# Fitting a minibinder to a LuxR family regulator

The target is a LuxR family transcriptional regulator, or a portion of one: MTTNWAVSRSLDRIGEICRESLEDHELRAALLVELGRVVPFRWFAWPLTDPASCTGISPMARIPCPQELPALIRLKYVTVPGRWTSLLASGRIAVTLRTATGGDPARSPLWNGVLRRYGVADVLSAVFADGHGCWGWLDLWRTTDDGPFTERDRTHLAAAAPVIAAGLRRSRAAQMRRDAQPRRDPLPTSGLPQQAVLTLDTELNITSRSPSAGDWLGLLQPGPSPYEAIPAEVYNVAAQLLAIEAGADSHPASARVPIGLGRWAVLRSFRMDAGEDPAVRLAVTIQECPAGERLDVFARCFGLTPRQRSLLELAAGGLDTAALAAALGISPYTVQDQFKLIFAACGVRSRNSLLALALGTERGRRDGPLKP

The starting design is a minibinder of 71 residues: MSKTKTKREEFEFDGETYIVEVTKNPLGNFQVQLRKKNGTLVSMFTALGSDSLRVSIFDDDGKLIHVIDFD

Modelled complex:
Amino acid sequence: MTTNWAVSRSLDRIGEICRESLEDHELRAALLVELGRVVPFRWFAWPLTDPASCTGISPMARIPCPQELPALIRLKYVTVPGRWTSLLASGRIAVTLRTATGGDPARSPLWNGVLRRYGVADVLSAVFADGHGCWGWLDLWRTTDDGPFTERDRTHLAAAAPVIAAGLRRSRAAQMRRDAQPRRDPLPTSGLPQQAVLTLDTELNITSRSPSAGDWLGLLQPGPSPYEAIPAEVYNVAAQLLAIEAGADSHPASARVPIGLGRWAVLRSFRMDAGEDPAVRLAVTIQECPAGERLDVFARCFGLTPRQRSLLELAAGGLDTAALAAALGISPYTVQDQFKLIFAACGVRSRNSLLALALGTERGRRDGPLKP
Amino acid sequence: MSKTKTKREEFEFDGETYIVEVTKNPLGNFQVQLRKKNGTLVSMFTALGSDSLRVSIFDDDGKLIHVIDFD
Repeated sequence: MTTNWAVSRSLDRIGEICRESLEDHELRAALLVELGRVVPFRWFAWPLTDPASCTGISPMARIPCPQELPALIRLKYVTVPGRWTSLLASGRIAVTLRTATGGDPARSPLWNGVLRRYGVADVLSAVFADGHGCWGWLDLWRTTDDGPFTERDRTHLAAAAPVIAAGLRRSRAAQMRRDAQPRRDPLPTSGLPQQAVLTLDTELNITSRSPSAGDWLGLLQPGPSPYEAIPAEVYNVAAQLLAIEAGADSHPASARVPIGLGRWAVLRSFRMDAGEDPAVRLAVTIQECPAGERLDVFARCFGLTPRQRSLLELAAGGLDTAALAAALGISPYTVQDQFKLIFAACGVRSRNSLLALALGTERGRRDGPLKP
Repeated sequence: MSKTKTKREEFEFDGETYIVEVTKNPLGNFQVQLRKKNGTLVSMFTALGSDSLRVSIFDDDGKLIHVIDFD
């Protein structure tokens, strides 16, 4: 009796938390407290994701093995059992490691290579996605002393996942809206660094870096690098490339990452064909996110339909209402009606305000004169 | 004018001394590190796009054990 009622109250409280105007780290922290009341756990990893590539960004974690971060990421990305993209493809939403491995956790490269050394007995994995994209994934860990996760634990997290996905998406949209607001104190207007390139070996050790790499790494990770680690986003895109090559996933090895103040980076990973060096090498590039890529993230964050996204992309290209109608094969009245729906979804009142929000600060800065 | 700023606080929990450090870079992004006094990194995360940050630290039972505010 009380267990079903406690689960129902927890789902209601999760819904309440997700409707608050919390920043993404506050939202995840509050949700972890509430989840922990019903689903006990010792350790966790909770990255957000690029909504299209599903590659991890902006991680939040409490793990017993932070010094193993490169290996942990690499092995998580190549481990098919419990992989968030496998959950997404199957519609499963949440799974325990025990179930995903058919009762044999040694089938998990992640468990066998790292987690077993830290007394991890089971993992509960969930993906947070909706029709607009993948917004994050969560691994909860229990130790041998804690025992495995139960089917009730899995079912509770799976039931919460759609509400959490919507909350994560709304929190990202709210951040984009906050970033578009005028600031009282002007910020430095210097441009972002030139494109950076890092090379890595297959264990994700840095083998070389271009001159701008340090600046980009500082933007991705504001403070000191513990254990000489680099930002997780670099490891994530490199690990995604390795996962593609291993057949664990087919999403692109790229991630669009907000770096503050409406500015975005894009990271991409590539296989290096050195020919002369027998060690297999990877490259990660970091650059300012192109406006079209930022606009795609914007459209997904604000829950625009595919047609509304197409309309927005063409409008950003400068097409007027008649040209938009022609390009989309719809009437000008339908174009205007779609703009009204987009304005409502984004909380704006005009096409100029919409484009300023969707493109970040570029259009907003043009609406007012810049002082030398 | 805009430069990296760090705030740190010590607190006691369960017989251990912990240090929480919050670093804000010139773009207004934060890094949070939680360490034991001996330097062991317990956890770390980043937070984006804010003028201020409140970090709440909870025990395994969900009880609040420390708060640090960075303005």

The target surface considered here has two main regions. One is a strand running from Ser58 to Ile63, with His25 on a nearby helix. The other comprises the proline-rich stretch from Leu219 to Tyr227 and the segment from Pro258 to Leu261.

All structures and effects on binding are computed, not measured. Each mutant is made from the running best and compared with it, and every edit is to the binder.

## The binder's strands and connecting loops

N25Y — predicted call: worse. Position 25, on the binder's second strand, trades a small amide for a bulky aromatic ring. Neither this mutant nor the start has a reliable placement on the target, so contacts cannot explain the loss. The start remains the running best.

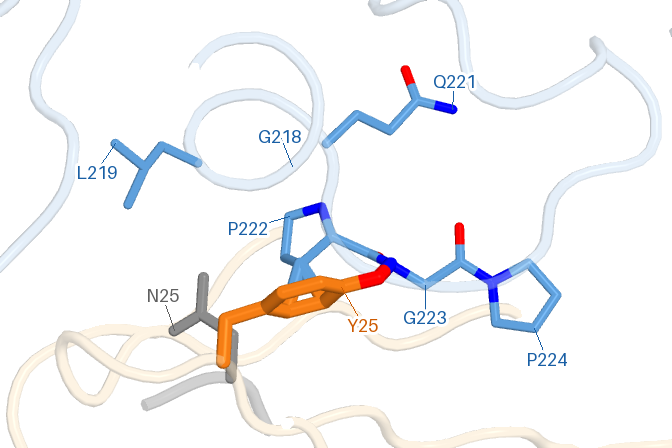
N25Y with target residues Gly218, Leu219 and Gln221 to Pro224, showing the old side chain in gray, the new one in orange and the target in blue. Only one of the repeated predictions is pictured each time, with dashes for its possible hydrogen bonds; the description keeps to bonds found in a majority of the models.

When K3I+Q31N+T46N is introduced, the predicted complex is far tighter. A defined pose emerges. Asn31, on the binder's third strand, lies against target Pro222 and Gly223, while Asn46, on its fourth, hydrogen-bonds to the backbone of target Leu220. Binder Ile3 sits in a loop and makes no lasting contact. Short amides plausibly suit a close approach to exposed backbone, but no single edit can be given the credit. All three are carried forward.

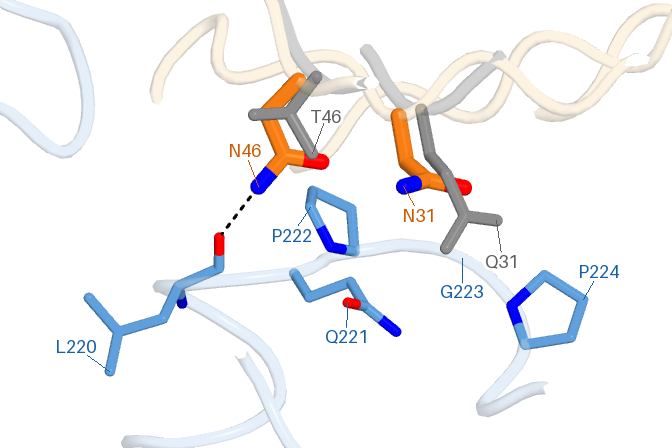
Q31N and T46N with target residues Leu220 to Pro224.

The computed read on L48Q+S52L+R54H: probably a large loss in affinity. Beforehand, Leu48 on the binder's fourth strand rests against target Gln175, Pro258 and Ile259. Binder Ser52, in a loop, has no stable partner, and Arg54, on its fifth strand, only grazes target His25 and Glu26. The mutant has no dependable pose. Putting a polar glutamine against a largely nonpolar patch is a likely cause, although the other edits may contribute. The running best stands.

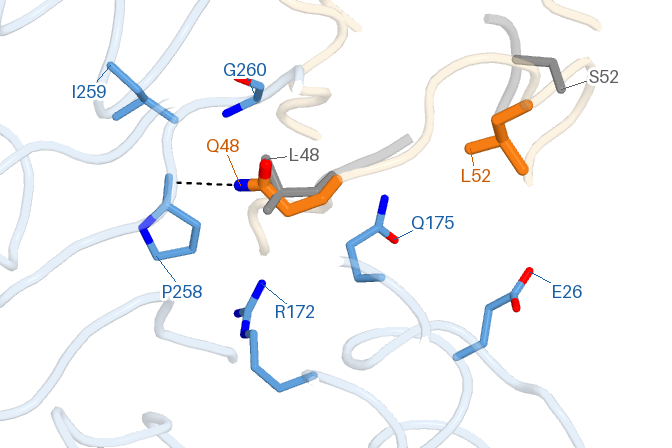
L48Q and S52L with target residues including Gln175, Pro258 and Ile259.

L27M+N29L+S43V — predicted call: far worse. Each edit replaces a residue that meets the target backbone. The binder's loop residue Leu27 nestles among target Leu219, Ile259, Gly260 and Leu261, pairing main chain to main chain with the last. Binder Asn29, on the third strand, bonds to the backbone of target Leu219 and touches Pro222. Binder Ser43, on the fourth, bonds to the backbone of target Ala61.

The mutant cannot be placed with confidence and is dropped. Leucine and valine side chains cannot form hydrogen bonds, which may be the trouble, but their effects cannot be separated from that of the methionine.

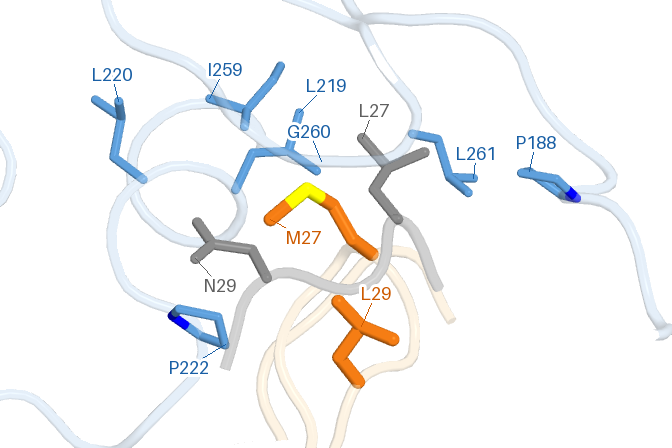
L27M and N29L laid onto the earlier design's pose, with target residues including Leu219, Pro222, Ile259 and Leu261.

When T23S is introduced, the modelled complex is far tighter. On the binder's second strand, Thr23 touches target Pro222 and Gly223, whereas the serine touches only Pro222. The surrounding contacts also shift. Binder Thr4 and Thr6 now reach target Pro222 and Pro224 respectively, and binder Asn25 bonds to the backbone of target Leu219. In exchange, binder Asn29 leaves target Pro222, binder Leu41 leaves target Pro226, and binder Gln33 loses its bond to the backbone of target Pro224.

Removing a methyl group appears to let the sheet settle more favorably against the rigid prolines. This mutant becomes the running best.

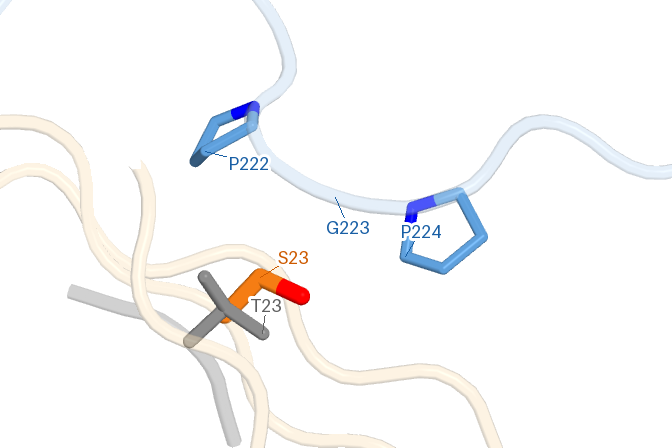
T23S with target Pro222, Gly223 and Pro224.

## The target's His25–Met60 patch and its prolines

The computed read on F45I: probably a large loss in affinity. Phe45, on the binder's fourth strand, lies against target His25 and Met60, both common partners for an aromatic ring. With isoleucine, no reliable pose remains. The shorter, branched side chain presumably cannot replace the ring's broad face, and Phe45 stays.

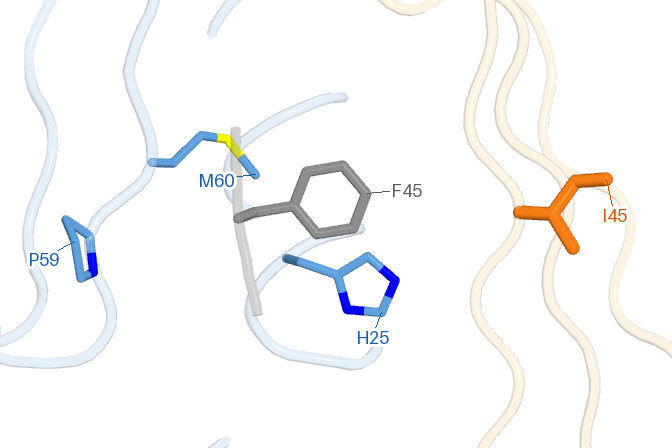
F45I laid onto the earlier design's pose, with target His25, Pro59 and Met60.

F45L — predicted call: far worse. Leucine still reaches target His25 and Met60. Elsewhere, binder Thr6, Asn25 and Thr40 lose their packing against target Pro224, Leu219 and Trp43 respectively, while binder Met1 and Gln33 pick up target Leu219 and Pro226. Together with the isoleucine result, this suggests that hydrophobicity alone is insufficient here. The edit is not kept.

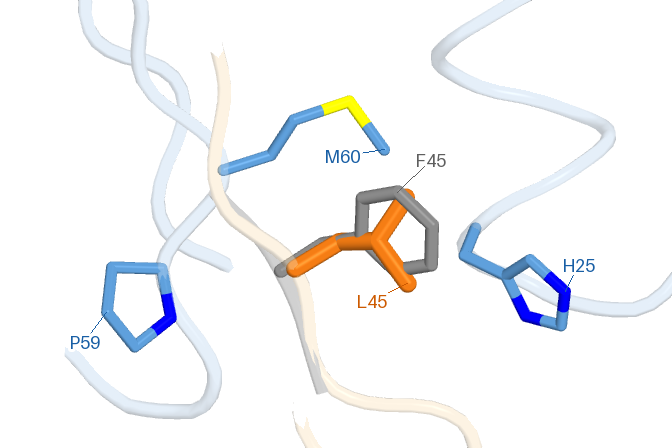
F45L with target His25, Pro59 and Met60.

When K24Y is introduced, the predicted complex is weaker. Lysine and tyrosine alike only brush target Pro222 from the binder's second strand, so the effect is probably indirect. The contacts that binder Thr4, Thr6 and Asn25 gained with T23S disappear. Binder Asn29 and Gln33 recover their earlier ones, and binder Glu21 meets target Pro224. The sheet seems to slip back toward its previous seating, and the running best keeps Lys24.

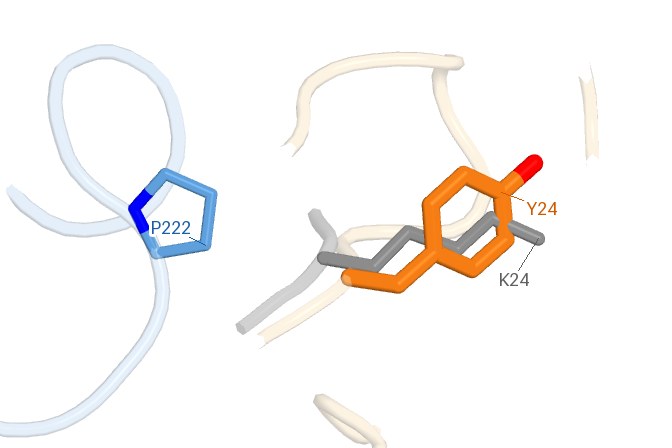
K24Y with target Pro222.

The computed read on R35W: probably no real difference. Arg35, on the binder's third strand, touches target Pro226, and tryptophan extends that contact to target Pro66 and Tyr227. The wider footprint brings no predicted gain, for reasons the contacts do not reveal. Arg35 is retained.

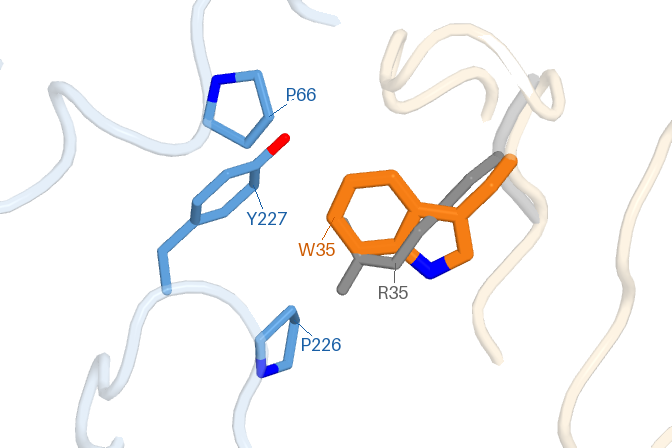
R35W with target Pro66, Pro226 and Tyr227.

F45W — predicted call: about the same. Tryptophan covers target His25 and Met60 as phenylalanine does, although binder Asn25 loses its packing against target Leu219 and binder Asn29 loses its bond to that residue's backbone. Both aromatic residues serve where both aliphatic ones fall short, which suggests that this patch prefers a large, flat ring. The running best is unchanged.

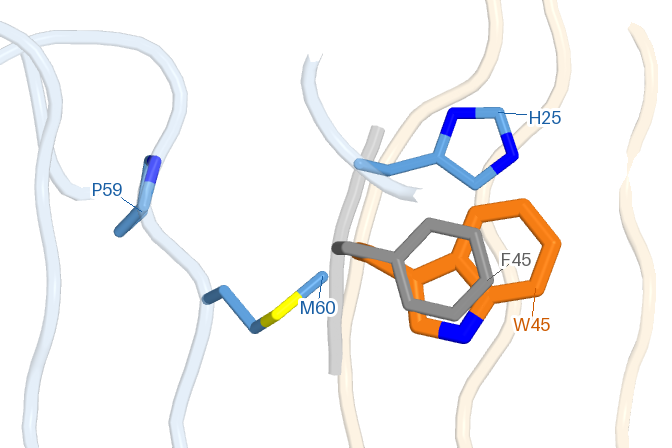
F45W with target His25, Pro59 and Met60.

## The target backbone around Leu220 and Pro258

When N29K is introduced, the modelled complex is tighter. Binder Asn29 bonds to the backbone of target Leu219 and leans on Ile259. Lysine keeps the Ile259 contact and bonds instead to the backbones of target Leu220 and Pro258, while binder Asn46 gives up its own bond to Leu220. Lysine's length probably lets its ammonium group bridge carbonyls on separate target segments, with its methylene chain supplying the packing. The edit joins the running best.

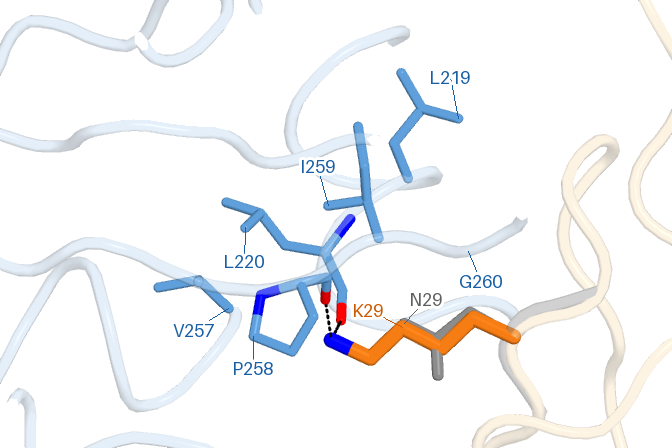
N29K with target Leu219, Leu220 and Val257 to Gly260.

## The binder's fourth strand and surrounding positions

The computed read on A47W: probably a loss in affinity. Ala47, on the binder's fourth strand, sits against target His25, whereas tryptophan meets target Glu23 instead. Binder Leu41 loses its main-chain bond to target Ile63, and binder Thr40 and Asn31 part from target Trp43 and Gln221. New contacts from binder Lys29 to target Leu220, and from binder Gln33 to target Pro224, do not appear to compensate. The bulky ring may disturb the strand pairing. Ala47 stays.

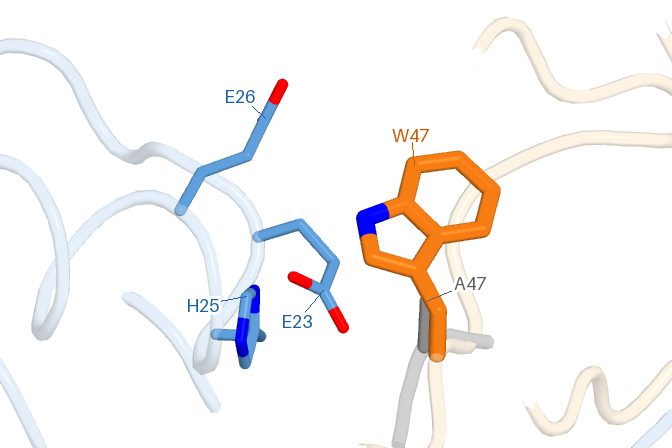
A47W with target Glu23, His25 and Glu26.

D60Q — predicted call: no real difference. This binder loop position has no persistent contact with the target as either aspartate or glutamine, so removing its charge plausibly matters little. The edit is not carried forward.

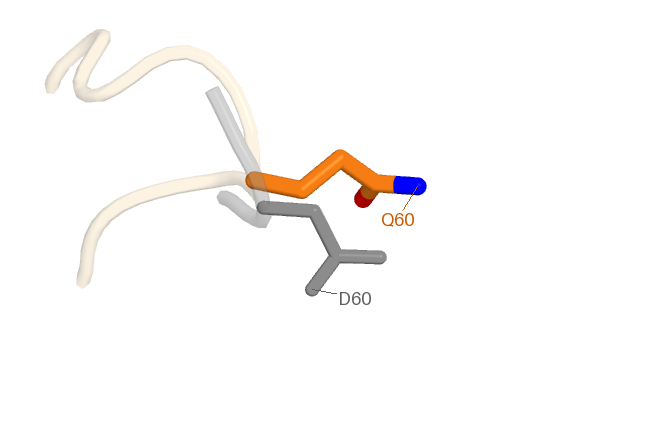
D60Q, with no target residue near enough to be drawn.

When E21Q+L27F+S43M is introduced, the predicted complex is far weaker. In the running best, Glu21 on the second strand and Ser43 on the fourth only skim target Pro224 and Ala61, and their replacements hold no steady contact. The binder adopts a different pose. Its Phe27 leaves the site that Leu27 occupied for target Ala291, Gly292, Leu295, Glu313, Ala316 and Leu359. The ring may fit the original site poorly, but the edits are not tested separately. None is kept.

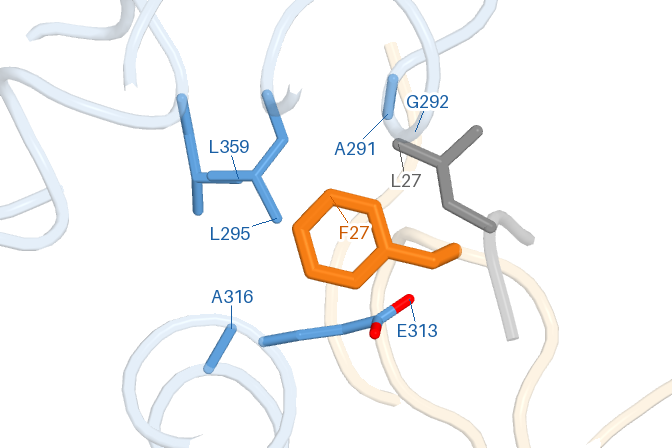
L27F with the old binder laid onto the new pose, alongside target residues including Ala291, Leu295, Glu313 and Leu359.

## What the target asks of a binder

The overall best design carries K3I+T23S+N29K+Q31N+T46N. It has a confidently modelled interface and is predicted to bind far better than the start.

Its sequence is: MSITKTKREEFEFDGETYIVEVSKNPLGKFNVQLRKKNGTLVSMFNALGSDSLRVSIFDDDGKLIHVIDFD

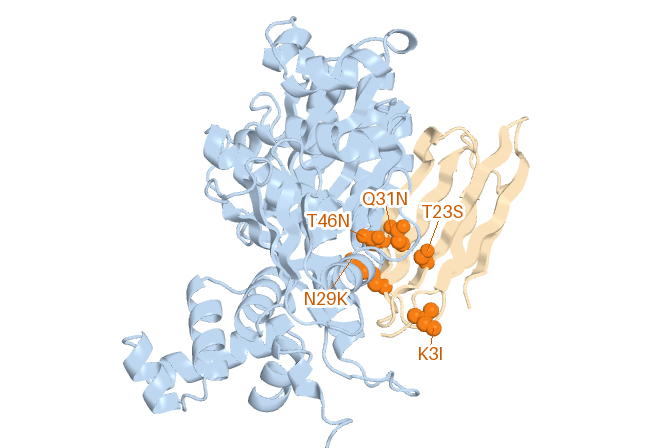
The whole final complex, with the target in pale blue, the binder in pale orange and the side chains that differ from the start as orange spheres.

The predictions favor a binder that pairs with the target's strand, here through main-chain bonds from binder Leu41 and Met44 to target Ile63 and Ala61. Along that binder strand, they favor an aromatic ring at 45 against target His25 and Met60, and a small residue at 47.

Facing the target's prolines, they favor a compact serine at binder position 23 and side chains that hydrogen-bond to exposed backbone: an amide at 25 and a long lysine at 29. Binder Asn31 packs beside these, while binder Leu27 and Leu48 cover the target's Pro258 to Leu261 segment, though these three positions are tested only in combined edits.

The predictions argue against branched aliphatic residues at binder position 45 and bulky aromatics at 24, 25 or 47. They also show no benefit from a wider contact at 35 or from removing the charge at 60, away from the interface.